User: The target is a DUF1508 domain-containing protein from Oceanospirillales.

Target sequence: MPFTFEISPAEQGLQHFRLLDGQGNTLILGGEYETKELTESVIQKVRVGSMMSQFIAKCATPDGGMFFVIKDESGTVLAKSELFENEMDFNNTLHKVRESACIAQISYS

Starting binder: QNEIFDSPSPPSFITIPPAEEDEDGSLSLLLEHYAVRPDKNGKRRAYVLIFREDKDGIFRFVKAKEISLEEYEKKRKEYLAKFQ

Predicted starting complex, target first:
Amino acid sequence: MPFTFEISPAEQGLQHFRLLDGQGNTLILGGEYETKELTESVIQKVRVGSMMSQFIAKCATPDGGMFFVIKDESGTVLAKSELFENEMDFNNTLHKVRESACIAQISYS
Amino acid sequence: QNEIFDSPSPPSFITIPPAEEDEDGSLSLLLEHYAVRPDKNGKRRAYVLIFREDKDGIFRFVKAKEISLEEYEKKRKEYLAKFQ
Repeated sequence: MPFTFEISPAEQGLQHFRLLDGQGNTLILGGEYETKELTESVIQKVRVGSMMSQFIAKCATPDGGMFFVIKDESGTVLAKSELFENEMDFNNTLHKVRESACIAQISYS
Repeated sequence: QNEIFDSPSPPSFITIPPAEEDEDGSLSLLLEHYAVRPDKNGKRRAYVLIFREDKDGIFRFVKAKEISLEEYEKKRKEYLAKFQ
């Protein structure tokens, strides 16, 4: 199953997006935006940023967990990954995201 | 706590403020993860989780700081203003 960007309603009439794996698990959580169109434009920036290591920042939590964020060219953080409990799962998923997010299609719910 | 780091915990957002100069003259970046969580009574409490970039380029957790909901909303509005 391919990766998919899902745009869906958030609170107060806003929209948000998630990147889902082929089993429907959330890998990346986006922000909240006023329109579906703005959300789509942010998704395009995430597609680009996912391919470029300089736009990806890695974070380590106190208990050995890790997550990553994706930025745009101005340094604005666009999205963050789920928390991974170990480095191996983190690296495997980051590798897959970098290969697949750029071609993930958008679905609406 | 681990729960405050979880991805599916909106509303939250992350910022990376301009680099700061350390005492030895080197530059370091901070990553600020803003989050709101209900306490045991359902009252919304706001936090900023602070990470600092190490020499290998990894942002490592430094501390959590409780902030007022007013400060949280101010920072959220500043963040959202980057998206028209």

All structures and binding changes discussed here are computed predictions, unconfirmed by measurement.

What happens with the binder mutations N2->Q and Y79->H?

Advisor: Predicted binding is essentially unchanged, so the starting binder remains the baseline. Either amide at loop position 2 only grazes the target. On the helix, Y79 hydrogen-bonds to the backbone of target V77, whereas the shorter histidine merely brushes target T76 and V77. That bond appears dispensable here.

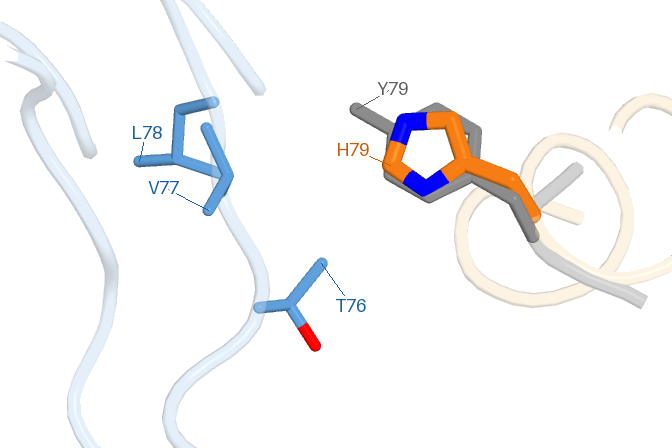
Y79->H near target T76, V77 and L78, with the old side chain gray, the new one orange and target residues blue. Dashes in these pictures mark polar contacts in a single prediction; the text follows the consensus of the predictions, so the two can differ.

User: What about L80->I, on the same helix?

Advisor: The predicted effect is positive, and this variant becomes the baseline. Leucine hardly reaches target E32, but isoleucine rests against it. Binder P10 and F51 gain contact with target H16 and T61, respectively, and binder R76 hydrogen-bonds to target Q12, while binder K82 leaves target T76. Branching closer to the backbone may seat the helix better.

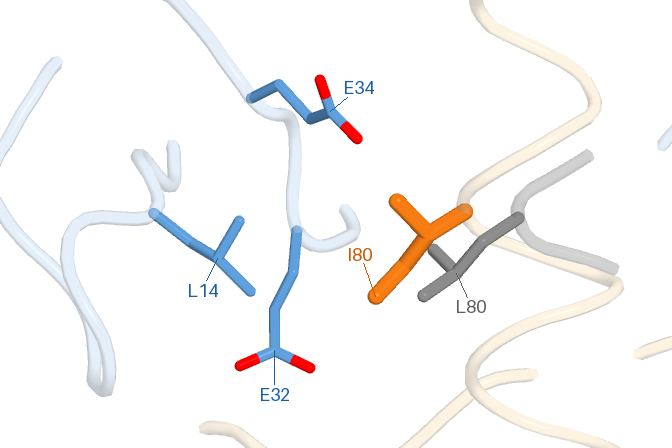
L80->I with target L14, E32 and E34.

User: How do the loop mutations S7->T and P11->S fare?

Advisor: They are predicted to be tolerated, without improving the baseline. Position 7 loses its faint contact with target L29 and K80, and position 11 still skims target E32. Binder P8 and S12 pick up contacts with target K80, but binder F5, P10 and F51 each give up some contact, so the changes may cancel.

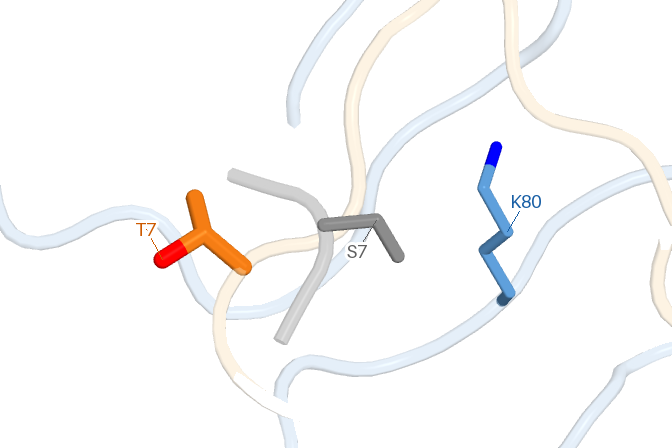
S7->T with target K80.

User: And F51->L with F83->H?

Advisor: Computed binding goes down sharply, and the baseline stays. Binder F51, on a strand, lies against target C59, T61 and F67; leucine keeps only C59. Binder F83, on the helix, covers target Y33, V42, T76 and L78; the smaller, more polar histidine loses V42 and L78. Reduced hydrophobic packing is the likely cause, though the cost cannot be divided between the mutations.

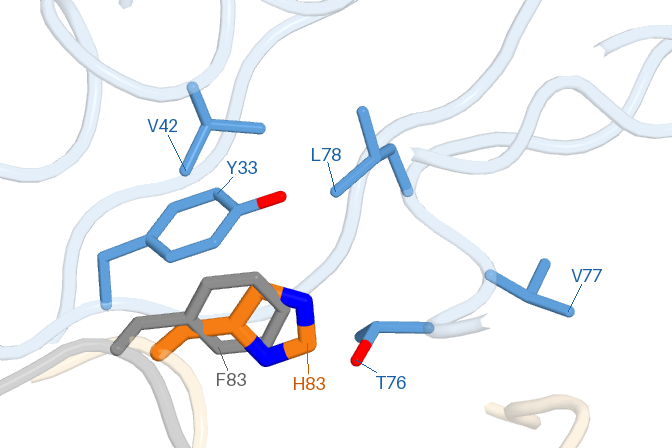
F83->H with target Y33, V42, T76, V77 and L78.

User: What does S7->T do alone?

Advisor: Its predicted effect is neutral, so it is not carried forward. Like serine, threonine only grazes target L29 and K80. The extra methyl group finds no firm contact in this loop arrangement.

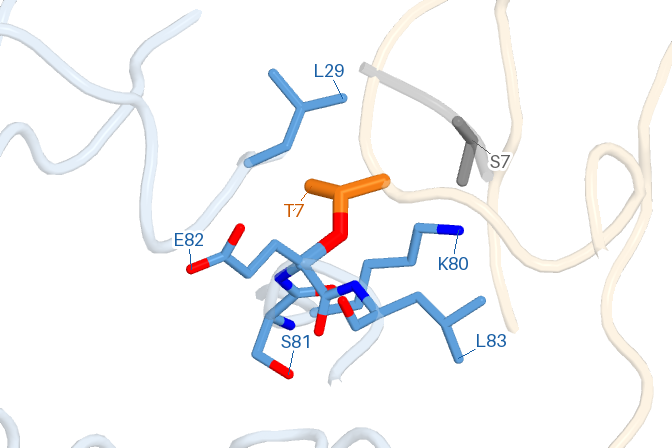
S7->T with target L29, K80, S81, E82 and L83.

User: How about P8->G with K82->Q?

Advisor: Predicted binding holds level, as does the baseline. Loop residue P8 brushes target R18 and L29, and glycine brushes just L29. Helix position 82 stays marginally in touch with target T76, charged or not. Contact with target E32 passes from binder P10 to P11, apparently an even trade.

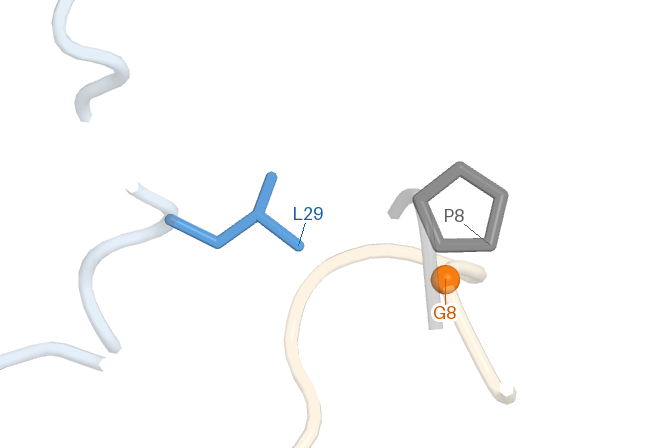
P8->G with target L29.

User: What comes of D6->N in that loop?

Advisor: Computed binding hardly moves, and D6 stays. Aspartate scarcely meets target L83, while asparagine, whose amide can donate hydrogen bonds, leans on it and bonds to its backbone. These new contacts leave the lack of improvement unexplained.

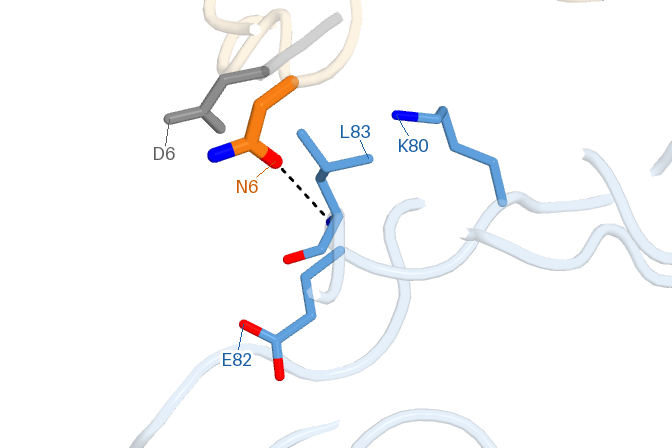
D6->N with target K80, E82 and L83.

User: And P11->S by itself?

Advisor: It is predicted to be tolerated, with no gain to carry forward. Both residues skim target E32. The backbone of binder S12 bonds to target K80 and binder I14 reaches target F67, while binder F51 loses target T61. Proline's rigidity seems unnecessary here.

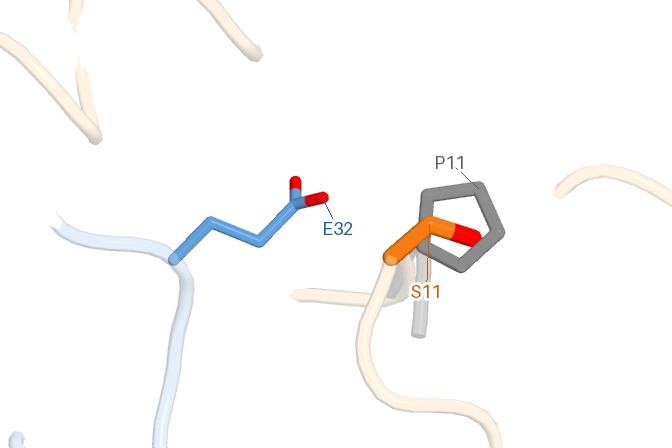
P11->S with target E32.

User: What about P8->G by itself?

Advisor: Predicted binding is neither stronger nor weaker, so the baseline stands. Glycine makes no lasting target contact, and binder P10 slips off target E32. Extra flexibility alone appears to achieve little.

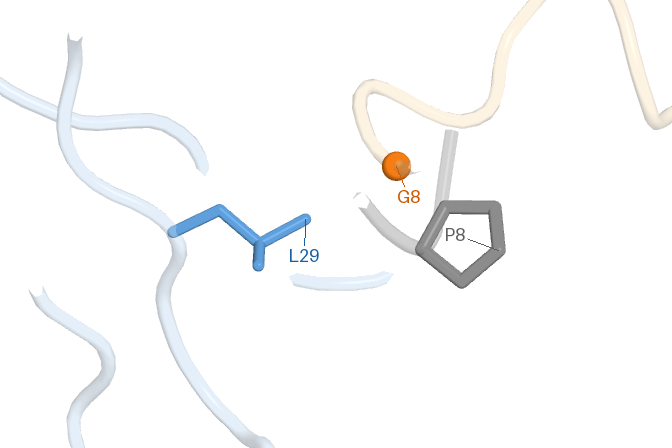
P8->G with target L29.

User: What if S7->T and P8->G are combined?

Advisor: The pair is predicted to boost binding and joins L80->I in the baseline. Where serine made only glancing contact, T7 lies against target F67, bonds through its backbone to target K80, and hydrogen-bonds to the backbones of target S81 and L83. G8 runs lightly along the same stretch. Binder S12 bonds to target K80, and binder I14 and L31 reach target F67, although binder F5 and P10 lose some contacts.

Neither mutation helps alone. Glycine plausibly lets the loop bend in a way proline forbids, placing threonine where both its methyl and hydroxyl are useful.

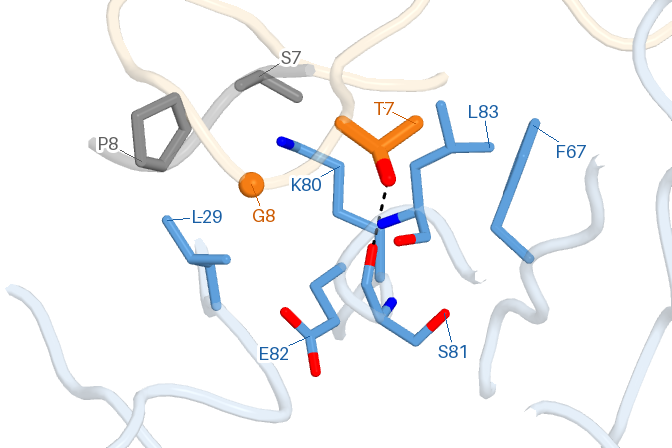
S7->T and P8->G with target L29, F67, K80, S81, E82 and L83.

User: How does D6->S with L31->E compare?

Advisor: It is predicted to be severely damaging, and the baseline is kept. Serine loses the faint touch on target L83. Binder L31, on a strand, sits against target C59, F67 and V69; glutamate trades these for a salt bridge to target K71. Binder T7 also loses its hold on target F67, K80 and S81. A charge probably suits this hydrophobic patch poorly, although D6->S may contribute.

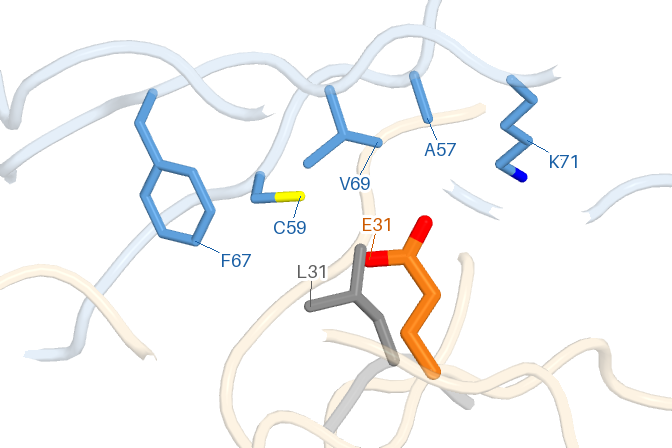
L31->E with target A57, C59, F67, V69 and K71.

User: What about F51->V with R76->Y?

Advisor: Predicted binding is far weaker, so neither is adopted. In the baseline, binder F51 contacts target A60, T61 and F67, and helix residue R76 forms a salt bridge with target E32. The variant cannot be placed reliably on the target, leaving its contacts unknown. Valine's short reach, the lost positive charge, or both could be responsible.

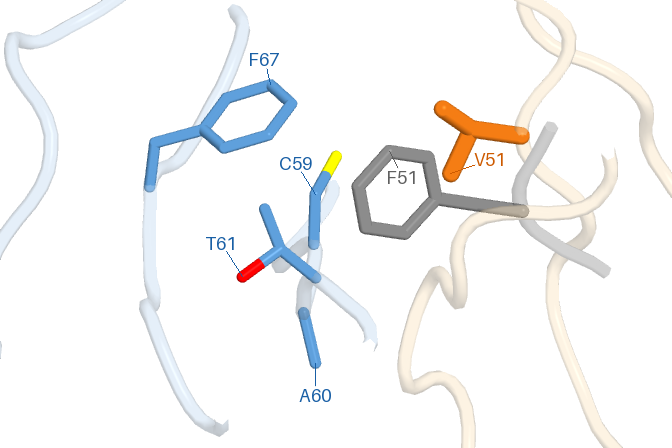
F51->V with target C59, A60, T61 and F67.

User: What does G8->N do?

Advisor: It is predicted to diminish binding, so glycine stays. Glycine skims target L29 and the K80 to L83 stretch; asparagine presses against target T26 and E82 and bonds to the T26 backbone. Binder F51 gains target C59, but binder L31 loses target F67. As with proline, a side chain here may hinder the loop shape that suits T7.

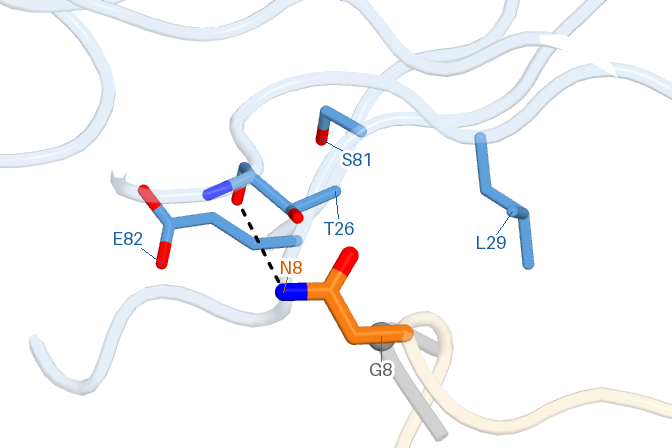
G8->N with target T26, L29, S81 and E82.

User: And F13->E with F83->M?

Advisor: The predicted effect is strongly negative, leaving the baseline in place. Strand residue F13 only brushes target K80, and glutamate makes no persistent contact. Methionine at binder position 83 keeps target Y33 but loses V42, T76 and L78, and the contacts of binder T7 and S12 erode too. A flexible chain probably covers this patch less well than a flat ring, but F13->E could also unsettle the nearby loop.

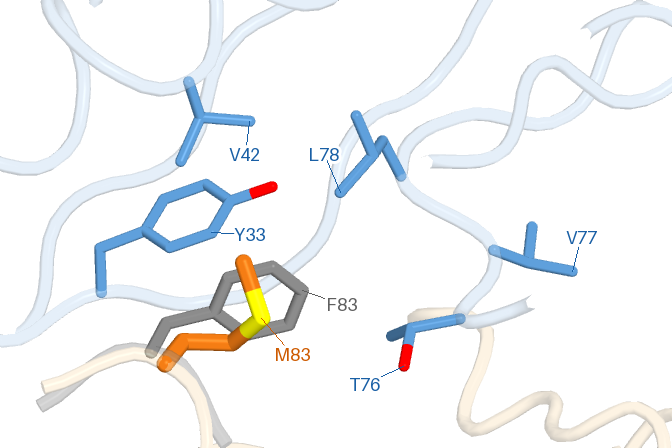
F83->M with target Y33, V42, T76, V77 and L78.

User: How does F59->A turn out?

Advisor: It is predicted to be tolerated, and the baseline is unchanged. Alanine loses the ring's contact with target A57 but still touches target C59 and keeps the backbone hydrogen bonds with target K58 and A60. Binder I58 and K82 gain contact with target C59 and T76, respectively. This strand position seems to work mainly through its backbone.

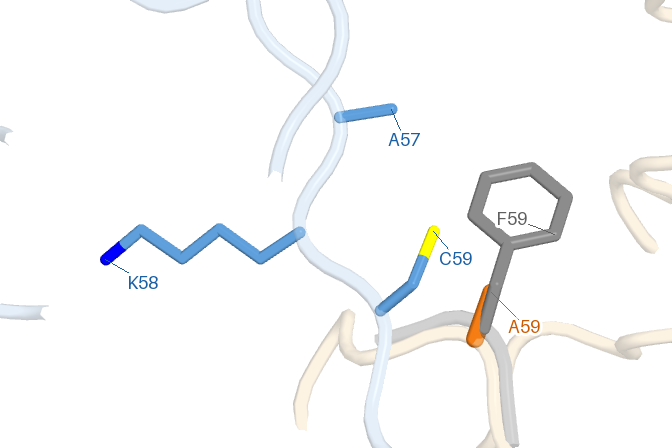
F59->A with target A57, K58 and C59.

User: What about T7->Q with S26->T?

Advisor: Computed binding goes down, so the baseline stays. Strand position 26 has no stable target contact either way. Glutamine spreads over target F67 and K80 to L83 and keeps its backbone bond to K80, but loses threonine's bonds to the S81 and L83 backbones. Binder L31 also leaves target F67 and V69. The longer side chain likely fits less precisely, though S26->T is not ruled out.

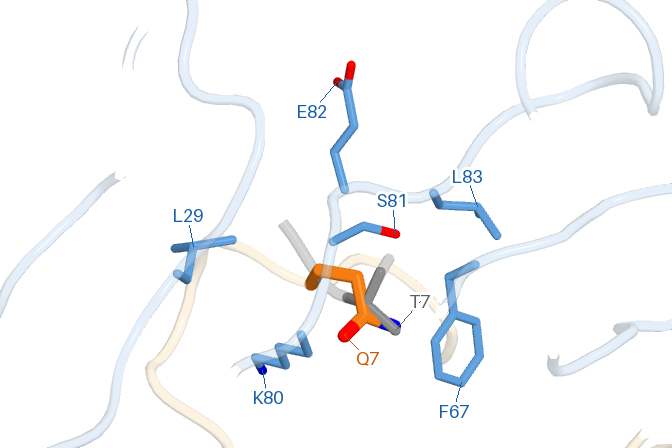
T7->Q with target L29, F67, K80, S81, E82 and L83.

User: Which design is best overall?

Advisor: The one carrying S7->T, P8->G and L80->I. Its predicted binding is much stronger than the starting binder's, and its interface is modelled with confidence.

Final binder: QNEIFDTGSPPSFITIPPAEEDEDGSLSLLLEHYAVRPDKNGKRRAYVLIFREDKDGIFRFVKAKEISLEEYEKKRKEYIAKFQ

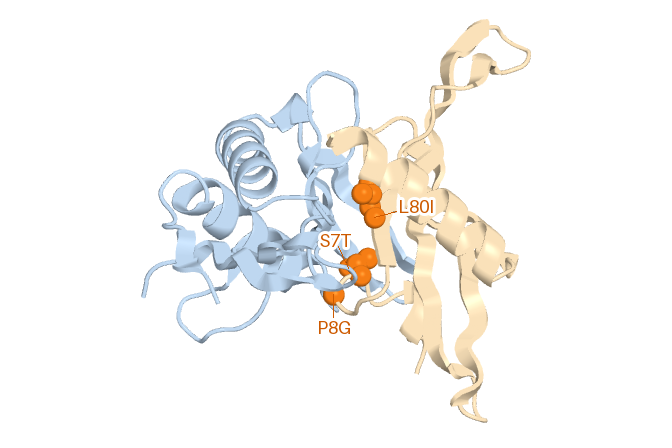
The final complex, with the target pale blue, the binder pale orange and side chains that differ from the start as orange spheres.

User: What does this target want from a binder?

Advisor: The predictions favor hydrophobic cover on two patches. Binder I14, L31 and F51 gather around target F67, with V69, C59 and T61 alongside, while binder F83 spans target Y33, V42, T76 and L78. Large aromatic rings at 51 and 83 and a nonpolar residue at 31 look preferable, although that evidence comes from paired mutations.

Binder positions 59 and 61 pair through their backbones with the target strand at K58 and A60, and 59 needs no ring. In the loop, the predictions favor threonine at 7 together with glycine at 8, allowing hydrogen bonds along target K80 to L83. On the helix, isoleucine at 80 is favored beside target E32, which also forms a salt bridge with binder R76.

They argue against shrinking the rings at 51 and 83, putting a charge at 31, lengthening the side chain at 7 or adding one at 8, even when the mutation brings a new contact.